# Nanobody variants against the Shewanella oneidensis protein SO_3346

The target, UPF0301 protein SO_3346: MESLQNHFLIAMPSLDDTFFERTVIYLCEHDEKGAMGLVINKPLGIEVNSLLEQMDLPTEQVSADLAMGSQVLMGGPVSQDRGFVLHTSQPYWANSTELGSGLMLTTSRDVLTAIGSKRSPDKFLVALGYAGWSKNQLEQELADNSWLTIPADHALLFDINHEDRWQQASRSLGFEAWQLSTQAGHA

The starting nanobody (VHH): DVQLVESGGGLVQPGGSLRLSCAASGFTSSILGMGWFRQAPGKEREFIGSIIVFLGLRFYAVSEKGRFTISRDNSKNTLYLQMNSLRPEDTAVYYCAAEVAGTRALTSAYWGQGTLVTVSS

The two are predicted to dock like this:
């Protein structure tokens, strides 16, 4: 199987897992050793600006528009006390890696202190935790029809609200949200 | 059987350096991340830092900024903790931990038995 790095995984109805039900995952890495991804459509319930205040980071540089629109995401069940910033590529951050396609993943705090300033990445998501798969695990889940896949799209990552991402990704595959939910039951 | 074995602990003078090792063996599922923790007498276990095996990403506790460095030798499946400028307050049992992949990205945590570091005043 060719790598699905830089694809979305879209949870199928057969995926009756409490954490991953109706999730969209951005796949950061997929190789013969396993896979790593970030759930991008499940909010934690706090804003990025509030997270920065809790971390005692400068808030006077954060624009009002940024603070109103940015939610911290639940990125996955693994290491939920660890933060990831998925963002448009920049070469300035202490602990980051290029993902290709104009994206970087950063875990150092320097990118967080820059949010709202001229040094900020143009677009970003903040997530706590990640999803990880062992060798052959994702491939088996795909064979079991747990996930649909599409190539990643910057508009889905950055330009629409997290709550619309599952529906928009499903539509790109020719599905409407009601078609998937009407298979689950009756009144 | 899954094992995490710490080594390299011992007695060191204040201001000295020490390198801890953690060798992982017997794992049948992928190790997703490894980390170092410590527990001083009468204190709760304290996070020091971790590494995610994907993309080589690292995390450090805020309080340990600059003195401690975590690295991993993928070929030997061994985690290291380099500790510099040691202080008596660093006296603790140091534990290695691993997060191992389970079903649908669920994880299991594994812990070593720990190695004692004593920094004499």
């Amino acid at each position: 199987m060719e790598s699905l790095q830089n694809h979305f995984l879209i949870a199928m109805p057969s995926l009756d897992d409490t954490f991953f039900e109706r999730t969209v995952i951005y796949l950061c890495e997929h190789d013969e050793k396993g896979a790593m991804g970030l759930v991008i459509n499940k909010p934690l319930g706090i804003e990025v600006n509030s997270l920065l205040e809790q971390m005692d980071l400068p808030t006077e540089q954060v624009s009002a528009d940024l603070a109103m629109g940015s939610q911290v995401l639940m990125g996955g069940p693994v290491s939920q006390d660890r933060g990831f910033v998925l963002h448009t590529s920049q070469p300035y951050w202490a602990n980051s890696t290029e993902l290709g396609s104009g994206l970087m993943l950063t875990t150092s705090r320097d990118v967080l202190t820059a949010i709202g300033s001229k040094r900020s990445p143009d677009k970003f998501l903040v997530a706590l935790g990640y999803a990880g798969w062992s060798k052959n695990q994702l491939e088996q889940e795909l064979a079991d029809n747990s996930w649909l896949t599409i190539p990643a799209d910057h508009a889905l990552l950055f330009d629409i609200n997290h709550e619309d991402r599952w529906q928009q990704a499903s539509r790109s595959l020719g599905f409407e949200a009601w078609q998937l939910s009407t298979q689950a039951g009756h009144a | 059987d899954v094992q995490l074995v710490e080594s390299g602990g011992g007695l060191v003078q204040p201001g000295g350096s020490l390198r801890l090792s953690c060798a992982a063996s017997g794992f049948t599922s992928s190790i997703l991340g490894m980390g170092w923790f410590r527990q001083a007498p009468g204190k709760e276990r304290e996070f020091i830092g971790s590494i995610i095996v994907f993309l080589g990403l690292r995390f450090y506790a805020v309080s340990e900024k600059g003195r401690f460095t975590i690295s991993r030798d993928n070929s030997k499946n061994t985690l290291y903790l380099q500790m510099n400028s040691l202080r008596p307050e660093d006296t603790a049992v140091y534990y290695c931990a691993a997060e191992v992949a389970g079903t649908r990205a669920l994880t299991s945590a594994y812990w070593g038995q720990g190695t004692l570091v004593t920094v004499s005043s």

The site spans several strands and their flanking loops and helices. The binder's CDR2 lies across target Met36, Phe84, Thr97 and Leu105, while CDR1 meets target Val78, Tyr130 and Ser134. CDR3 reaches target Phe20 and Glu141, and the framework rests against target Arg82 and Arg109.

All structures and binding outcomes here are computer predictions, not measurements. Numbering is sequential along each chain and follows no antibody scheme. Each candidate is built on, and compared with, the best design so far, called the reference.

## CDR2 on the strands, and its neighboring loops

The first candidate combines p.Leu55Tyr, p.Phe59Leu and p.Gly102Asp, and is expected to reduce affinity. In the reference, binder Leu55 lies against target Glu29, Met36, Thr97 and Leu99, and binder Phe59 against target Arg82, Phe84 and Thr107. The variant cannot be placed reliably, so its contacts offer no explanation, and the starting design stays.

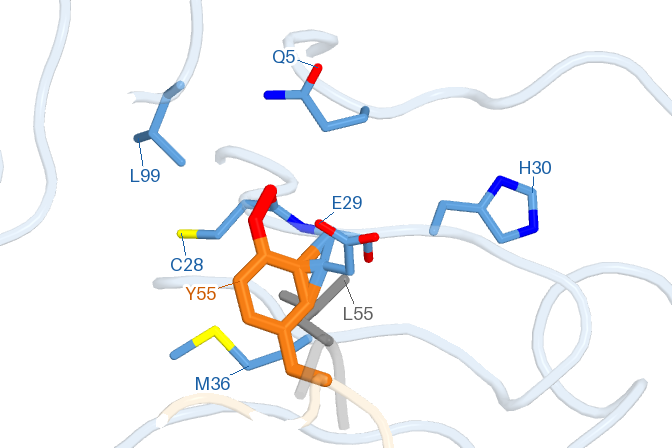
Binder p.Leu55Tyr, with the old binder laid onto the new pose, showing the old side chain in gray, the new in orange, and target residues including Glu29, Met36 and Leu99 in blue. Only one of the repeated predictions is pictured each time, with dashes for its possible hydrogen bonds; the text goes by what most predictions agree on, which may be fewer bonds.

The pair p.Arg58Glu and p.Thr103Pro is strongly favored by the calculation and becomes the reference. Binder position 58 keeps its backbone hydrogen bonds to target Asn95 and Thr107, and binder position 103 still only grazes target Gln137. New packing appears elsewhere, including binder Leu57 on target Asn95 and binder Ala105 on target Phe19. The charge reversal may suit a surface bearing arginines, or proline may stiffen CDR3, but the two effects are not separated.

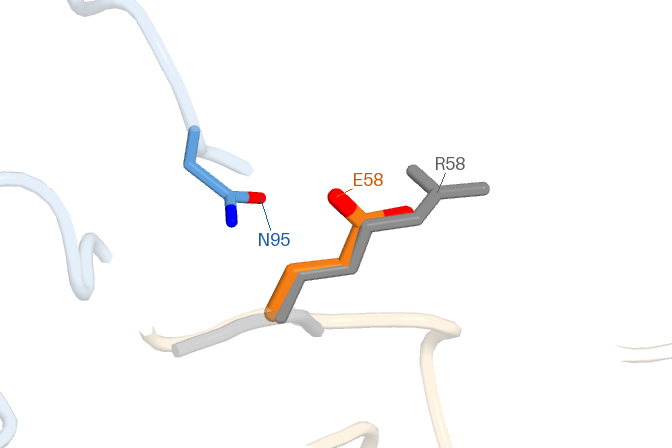
Binder p.Arg58Glu beside target Asn95.

Together, p.Gly33Asp, p.Phe54Leu and p.Leu55Gly are expected to enhance affinity, and all are carried forward. Where glycine offered almost nothing, binder Asp33 hydrogen-bonds to target Ser79 and Tyr130, while binder Glu99 gives up its bonds to that serine. The smaller CDR2 residues shed packing on target Lys33, Met36, Thr97 and Leu99, and binder Ser50 gains a hydrogen bond to target Arg82. A carboxylate is a good partner for hydroxyl groups and may outweigh the lost packing, though no single substitution can be credited.

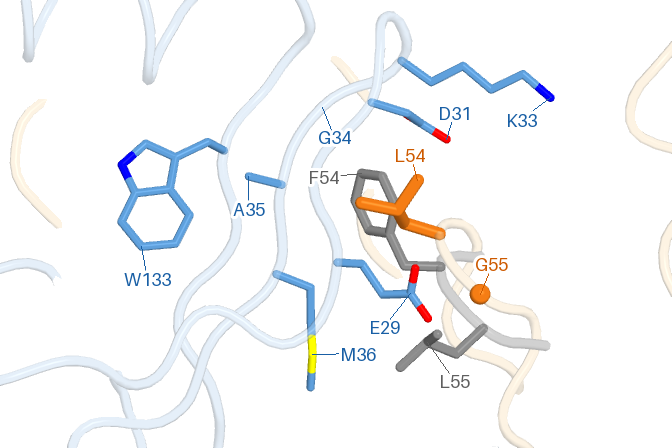
Binder p.Phe54Leu and p.Leu55Gly near target Glu29, Lys33, Gly34, Ala35 and Met36.

The candidate with p.Leu32Trp and p.Leu57Gln is computed to be very unfavorable. Binder Trp32 retains the leucine's contacts with target Val78, Tyr130 and Gly132. Binder Gln57 hydrogen-bonds to target Thr97 but no longer packs against target Asn95 and Ser96, and the backbone bond from binder Glu58 to target Asn95 disappears. Burying an amide beside target Leu105 may cost more than the new bond repays.

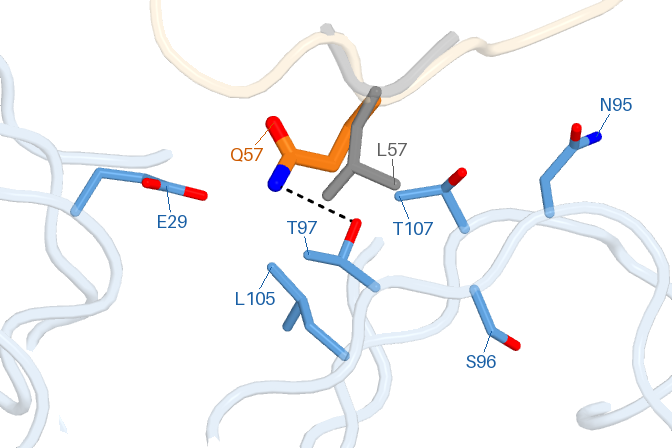
Binder p.Leu57Gln among target Asn95, Ser96, Thr97, Leu105 and Thr107.

Combining p.Leu57Lys, p.Glu58Thr and p.Ala105Gly is expected to reduce affinity sharply. Binder Lys57 makes the same trade as glutamine, binder Thr58 lacks the backbone bond to target Thr107, and binder Gly105 has no methyl to set against target Phe19 and Phe20. This again suggests a nonpolar preference at binder position 57, although neither polar residue is tested alone.

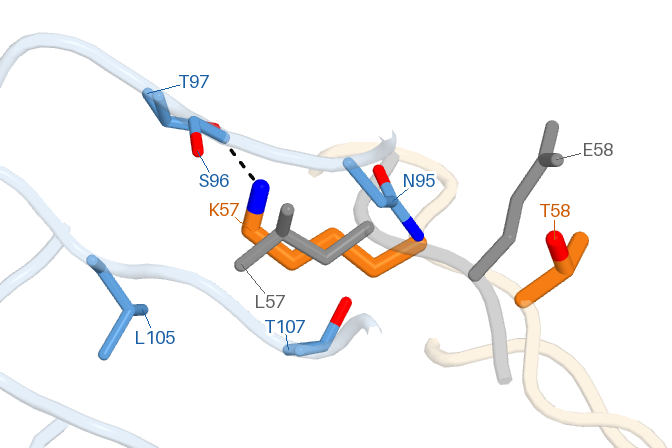
Binder p.Leu57Lys and p.Glu58Thr with target Asn95, Ser96, Thr97, Leu105 and Thr107.

The substitutions p.Glu58Leu and p.Phe59Met are jointly disfavored by the calculation. Binder Leu58 loses the backbone bond to target Asn95, while binder Met59 keeps most of the ring's partners but not target Gly83. The bond from binder Ser50 to target Arg82 also goes. A flat ring may fit against target Arg82 and Phe84 better than a flexible chain does.

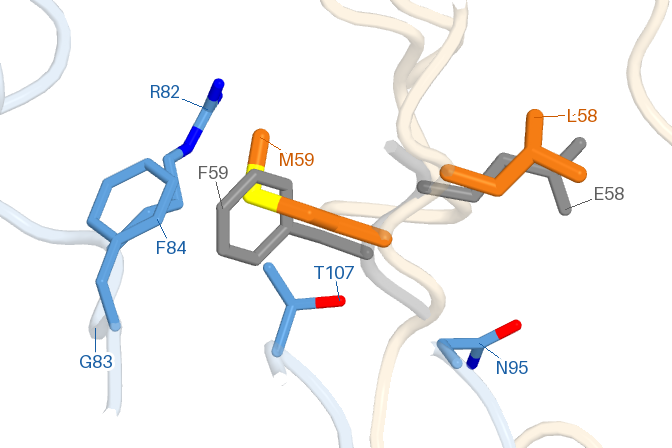
Binder p.Phe59Met and p.Glu58Leu with target Arg82, Gly83, Phe84, Asn95 and Thr107.

## CDR1 and CDR3 around target Val78, Ser134 and Gln137

Pairing p.Ser29Thr with p.Pro103Thr is computed to be unfavorable. Both positions are peripheral: binder Thr29 only brushes target Ser134, as serine did, and binder Thr103 has no lasting partner. Binder Leu57 and Glu58 both lose hold of target Asn95. The result would fit a role for proline in shaping the loop, but local contacts do not explain it.

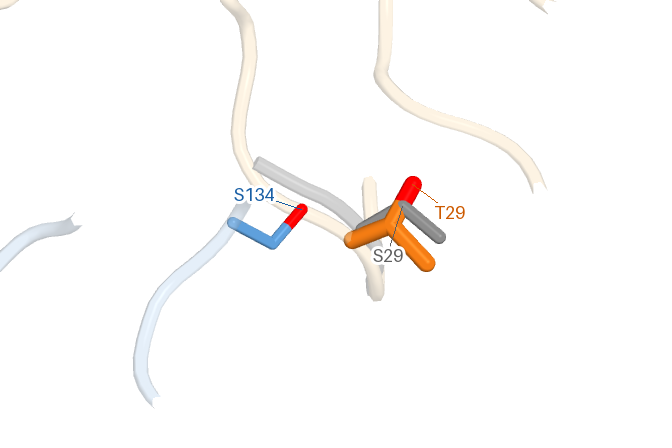
Binder p.Ser29Thr beside target Ser134.

On its own, p.Leu32Phe is expected to leave affinity about unchanged, so the reference keeps leucine. The ring adds packing on target Tyr130 and Trp133, while binder Ser30 loses hydrogen bonds to target Ser134 and Lys135. These effects may cancel, leaving room for a larger hydrophobe but no reward for it.

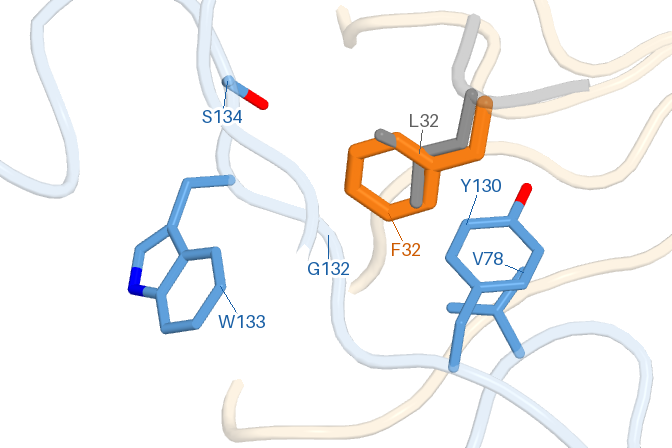
Binder p.Leu32Phe with target Val78, Tyr130, Gly132, Trp133 and Ser134.

The single substitution p.Glu99Ile is disfavored by the calculation. Isoleucine still lies against target Val78, and binder Asp33 gains a salt bridge to target Arg82. However, binder Leu32 loses target Val78 and binder Ala105 loses target Phe19, so the branched side chain may be unsettling its neighbors.

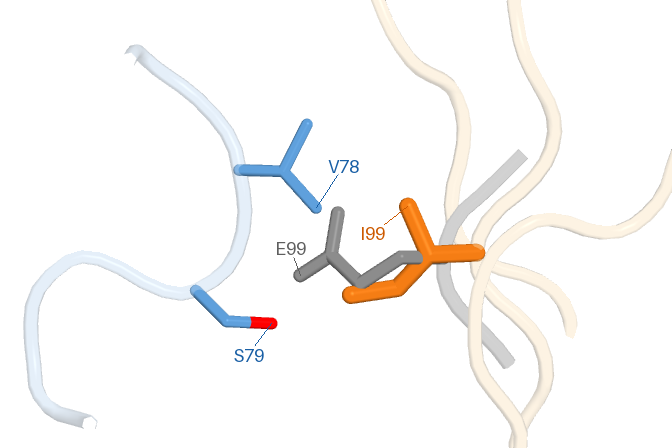
Binder p.Glu99Ile beside target Val78 and Ser79.

With p.Gly102Ser, the candidate is computed to be probably unfavorable. The backbone hydrogen bond to target Gln137 survives. Elsewhere, binder Ala105 leaves target Phe19, and binder Lys65 approaches the like-charged target Arg109. The contact at the substituted position gives no reason for a decline, and glycine stays.

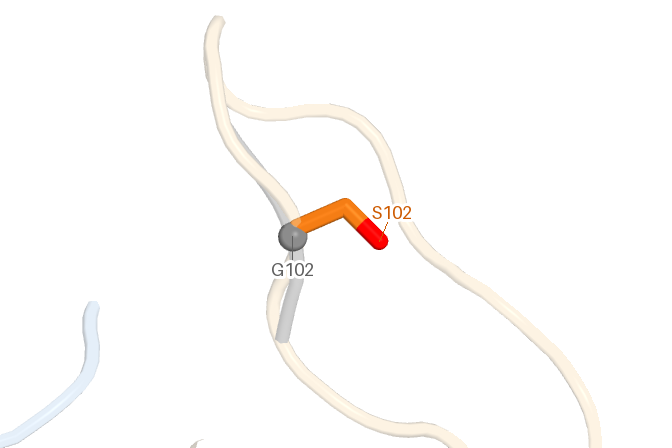
Binder p.Gly102Ser, with no target residue near enough to be drawn.

## CDR3 from target Phe20 to Ser79, with the adjoining loops

A candidate carrying p.Ser29Met, p.Asp33Gln and p.Ala105Val is expected to reduce affinity greatly. It alters both the aspartate that bonds to target Ser79 and Tyr130 and the small residue against target Phe19 and Phe20. Either could matter, but no dependable complex emerges to show which.

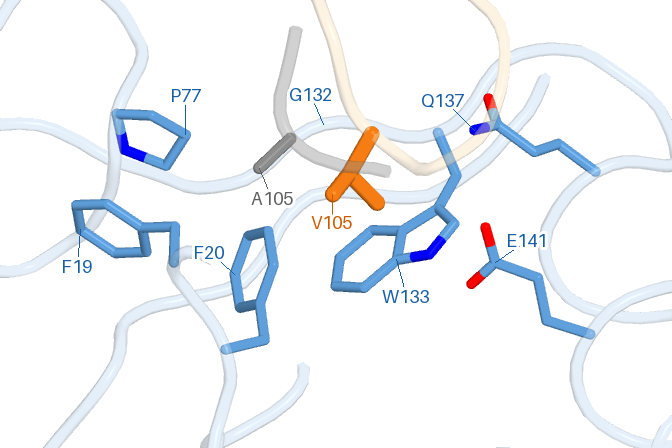
Binder p.Ala105Val near target Phe19, Phe20, Pro77, Gln137 and Glu141.

The set p.Asp33Asn, p.Ile52Leu and p.Ala101Pro is strongly disfavored by the calculation. In the reference, binder Ile52 sits on target Phe84 and Tyr130, and binder Ala101 on target Ser134. The variant's binding geometry is uncertain, so lost charge, altered branching and a constrained backbone all remain possible causes.

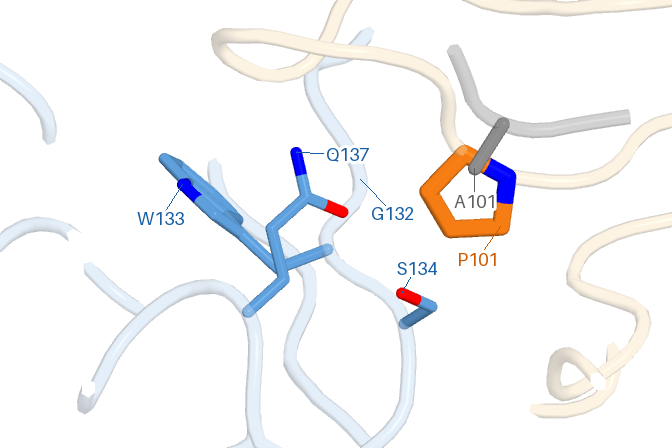
Binder p.Ala101Pro near target Gly132, Trp133, Ser134 and Gln137.

Taken alone, p.Arg104Thr is expected to enhance affinity slightly, and it joins the reference. The arginine hydrogen-bonds to the backbone of target Ser14, whereas threonine nestles against target Phe20 and Glu141 and hydrogen-bonds to the latter. Its methyl and hydroxyl seem suited to this mixed aromatic and acidic patch. Binder Ala105 loses target Phe19, which may limit the gain.

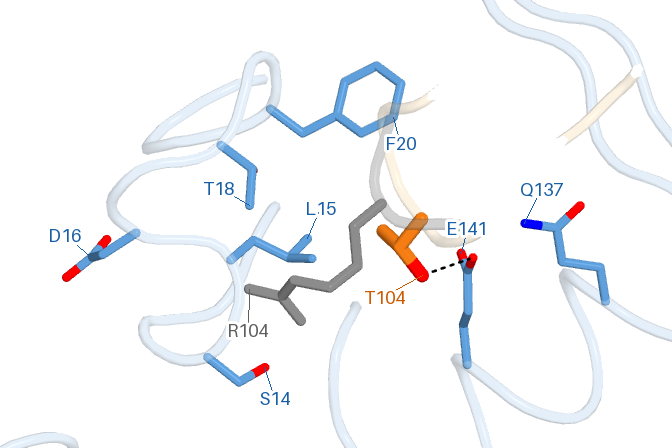
Binder p.Arg104Thr with target Ser14, Leu15, Phe20, Gln137 and Glu141.

Introducing p.Leu32Glu, p.Glu58Thr and p.Ala101Thr is computed to be highly unfavorable. A carboxylate would be a poor replacement for the leucine against target Val78 and Gly132. That remains an inference, since the substitutions come together and yield no trustworthy pose.

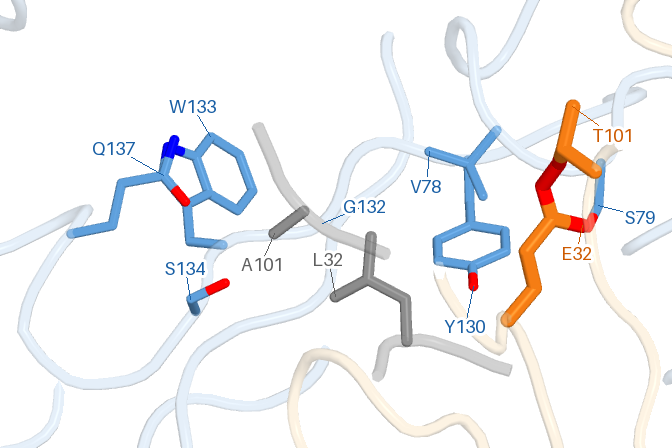
Binder p.Leu32Glu and p.Ala101Thr near target Val78, Tyr130, Gly132 and Ser134.

The substitution p.Glu99Leu is expected to reduce affinity substantially. Leucine only skims target Val78 and Ser79, and hydrogen bonds vanish across the interface: binder Asp33 to target Tyr130, binder Ser50 to target Arg82, and binder Thr104 to target Glu141. Together with the isoleucine result, this suggests that glutamate supports the arrangement of the loops in a way branched hydrophobes do not.

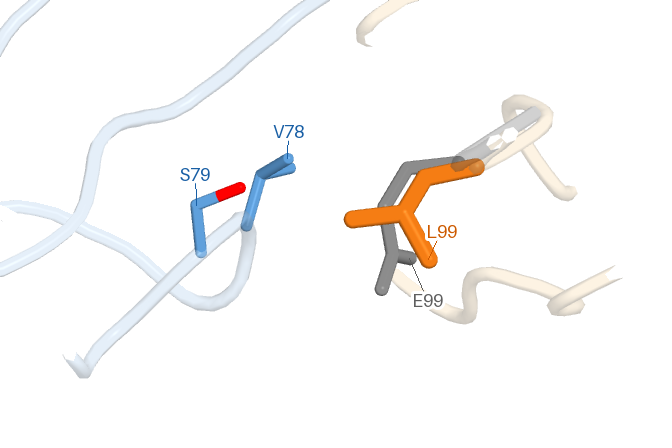
Binder p.Glu99Leu beside target Val78 and Ser79.

## The whole interface

The best-ranked design carries p.Gly33Asp, p.Phe54Leu, p.Leu55Gly, p.Arg58Glu, p.Thr103Pro and p.Arg104Thr. It is strongly favored over the start by the calculation, and its interface is predicted with confidence.

Its sequence: DVQLVESGGGLVQPGGSLRLSCAASGFTSSILDMGWFRQAPGKEREFIGSIIVLGGLEFYAVSEKGRFTISRDNSKNTLYLQMNSLRPEDTAVYYCAAEVAGPTALTSAYWGQGTLVTVSS

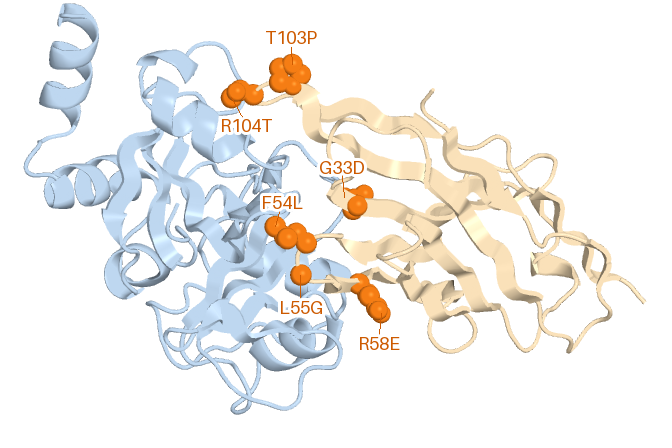
The final complex, with the target in pale blue, the binder in pale orange, and side chains that differ from the start as orange spheres.

Against this target, the predictions favor nonpolar packing interspersed with well-placed hydrogen bonds. In CDR2, that means binder Leu57 over target Thr97 and Leu105, binder Ile52 and Phe59 around target Phe84, and binder Glu58 with its backbone bonded to target Asn95 and Thr107. Bulk at binder positions 54 and 55 appears dispensable, at least alongside binder Asp33. In CDR1, they favor leucine or phenylalanine at position 32 and aspartate at 33, facing the hydroxyls of target Ser79 and Tyr130. In CDR3, they favor Glu99, probably Gly102, possibly Pro103 and Ala105, and by a small margin Thr104 against target Phe20 and Glu141.

The clearest thing to avoid, on these predictions, is a branched hydrophobe at binder position 99. Polar residues at binder position 57, a charge at 32 and amides at 33 also look unfavorable, though that evidence comes only from combined substitutions.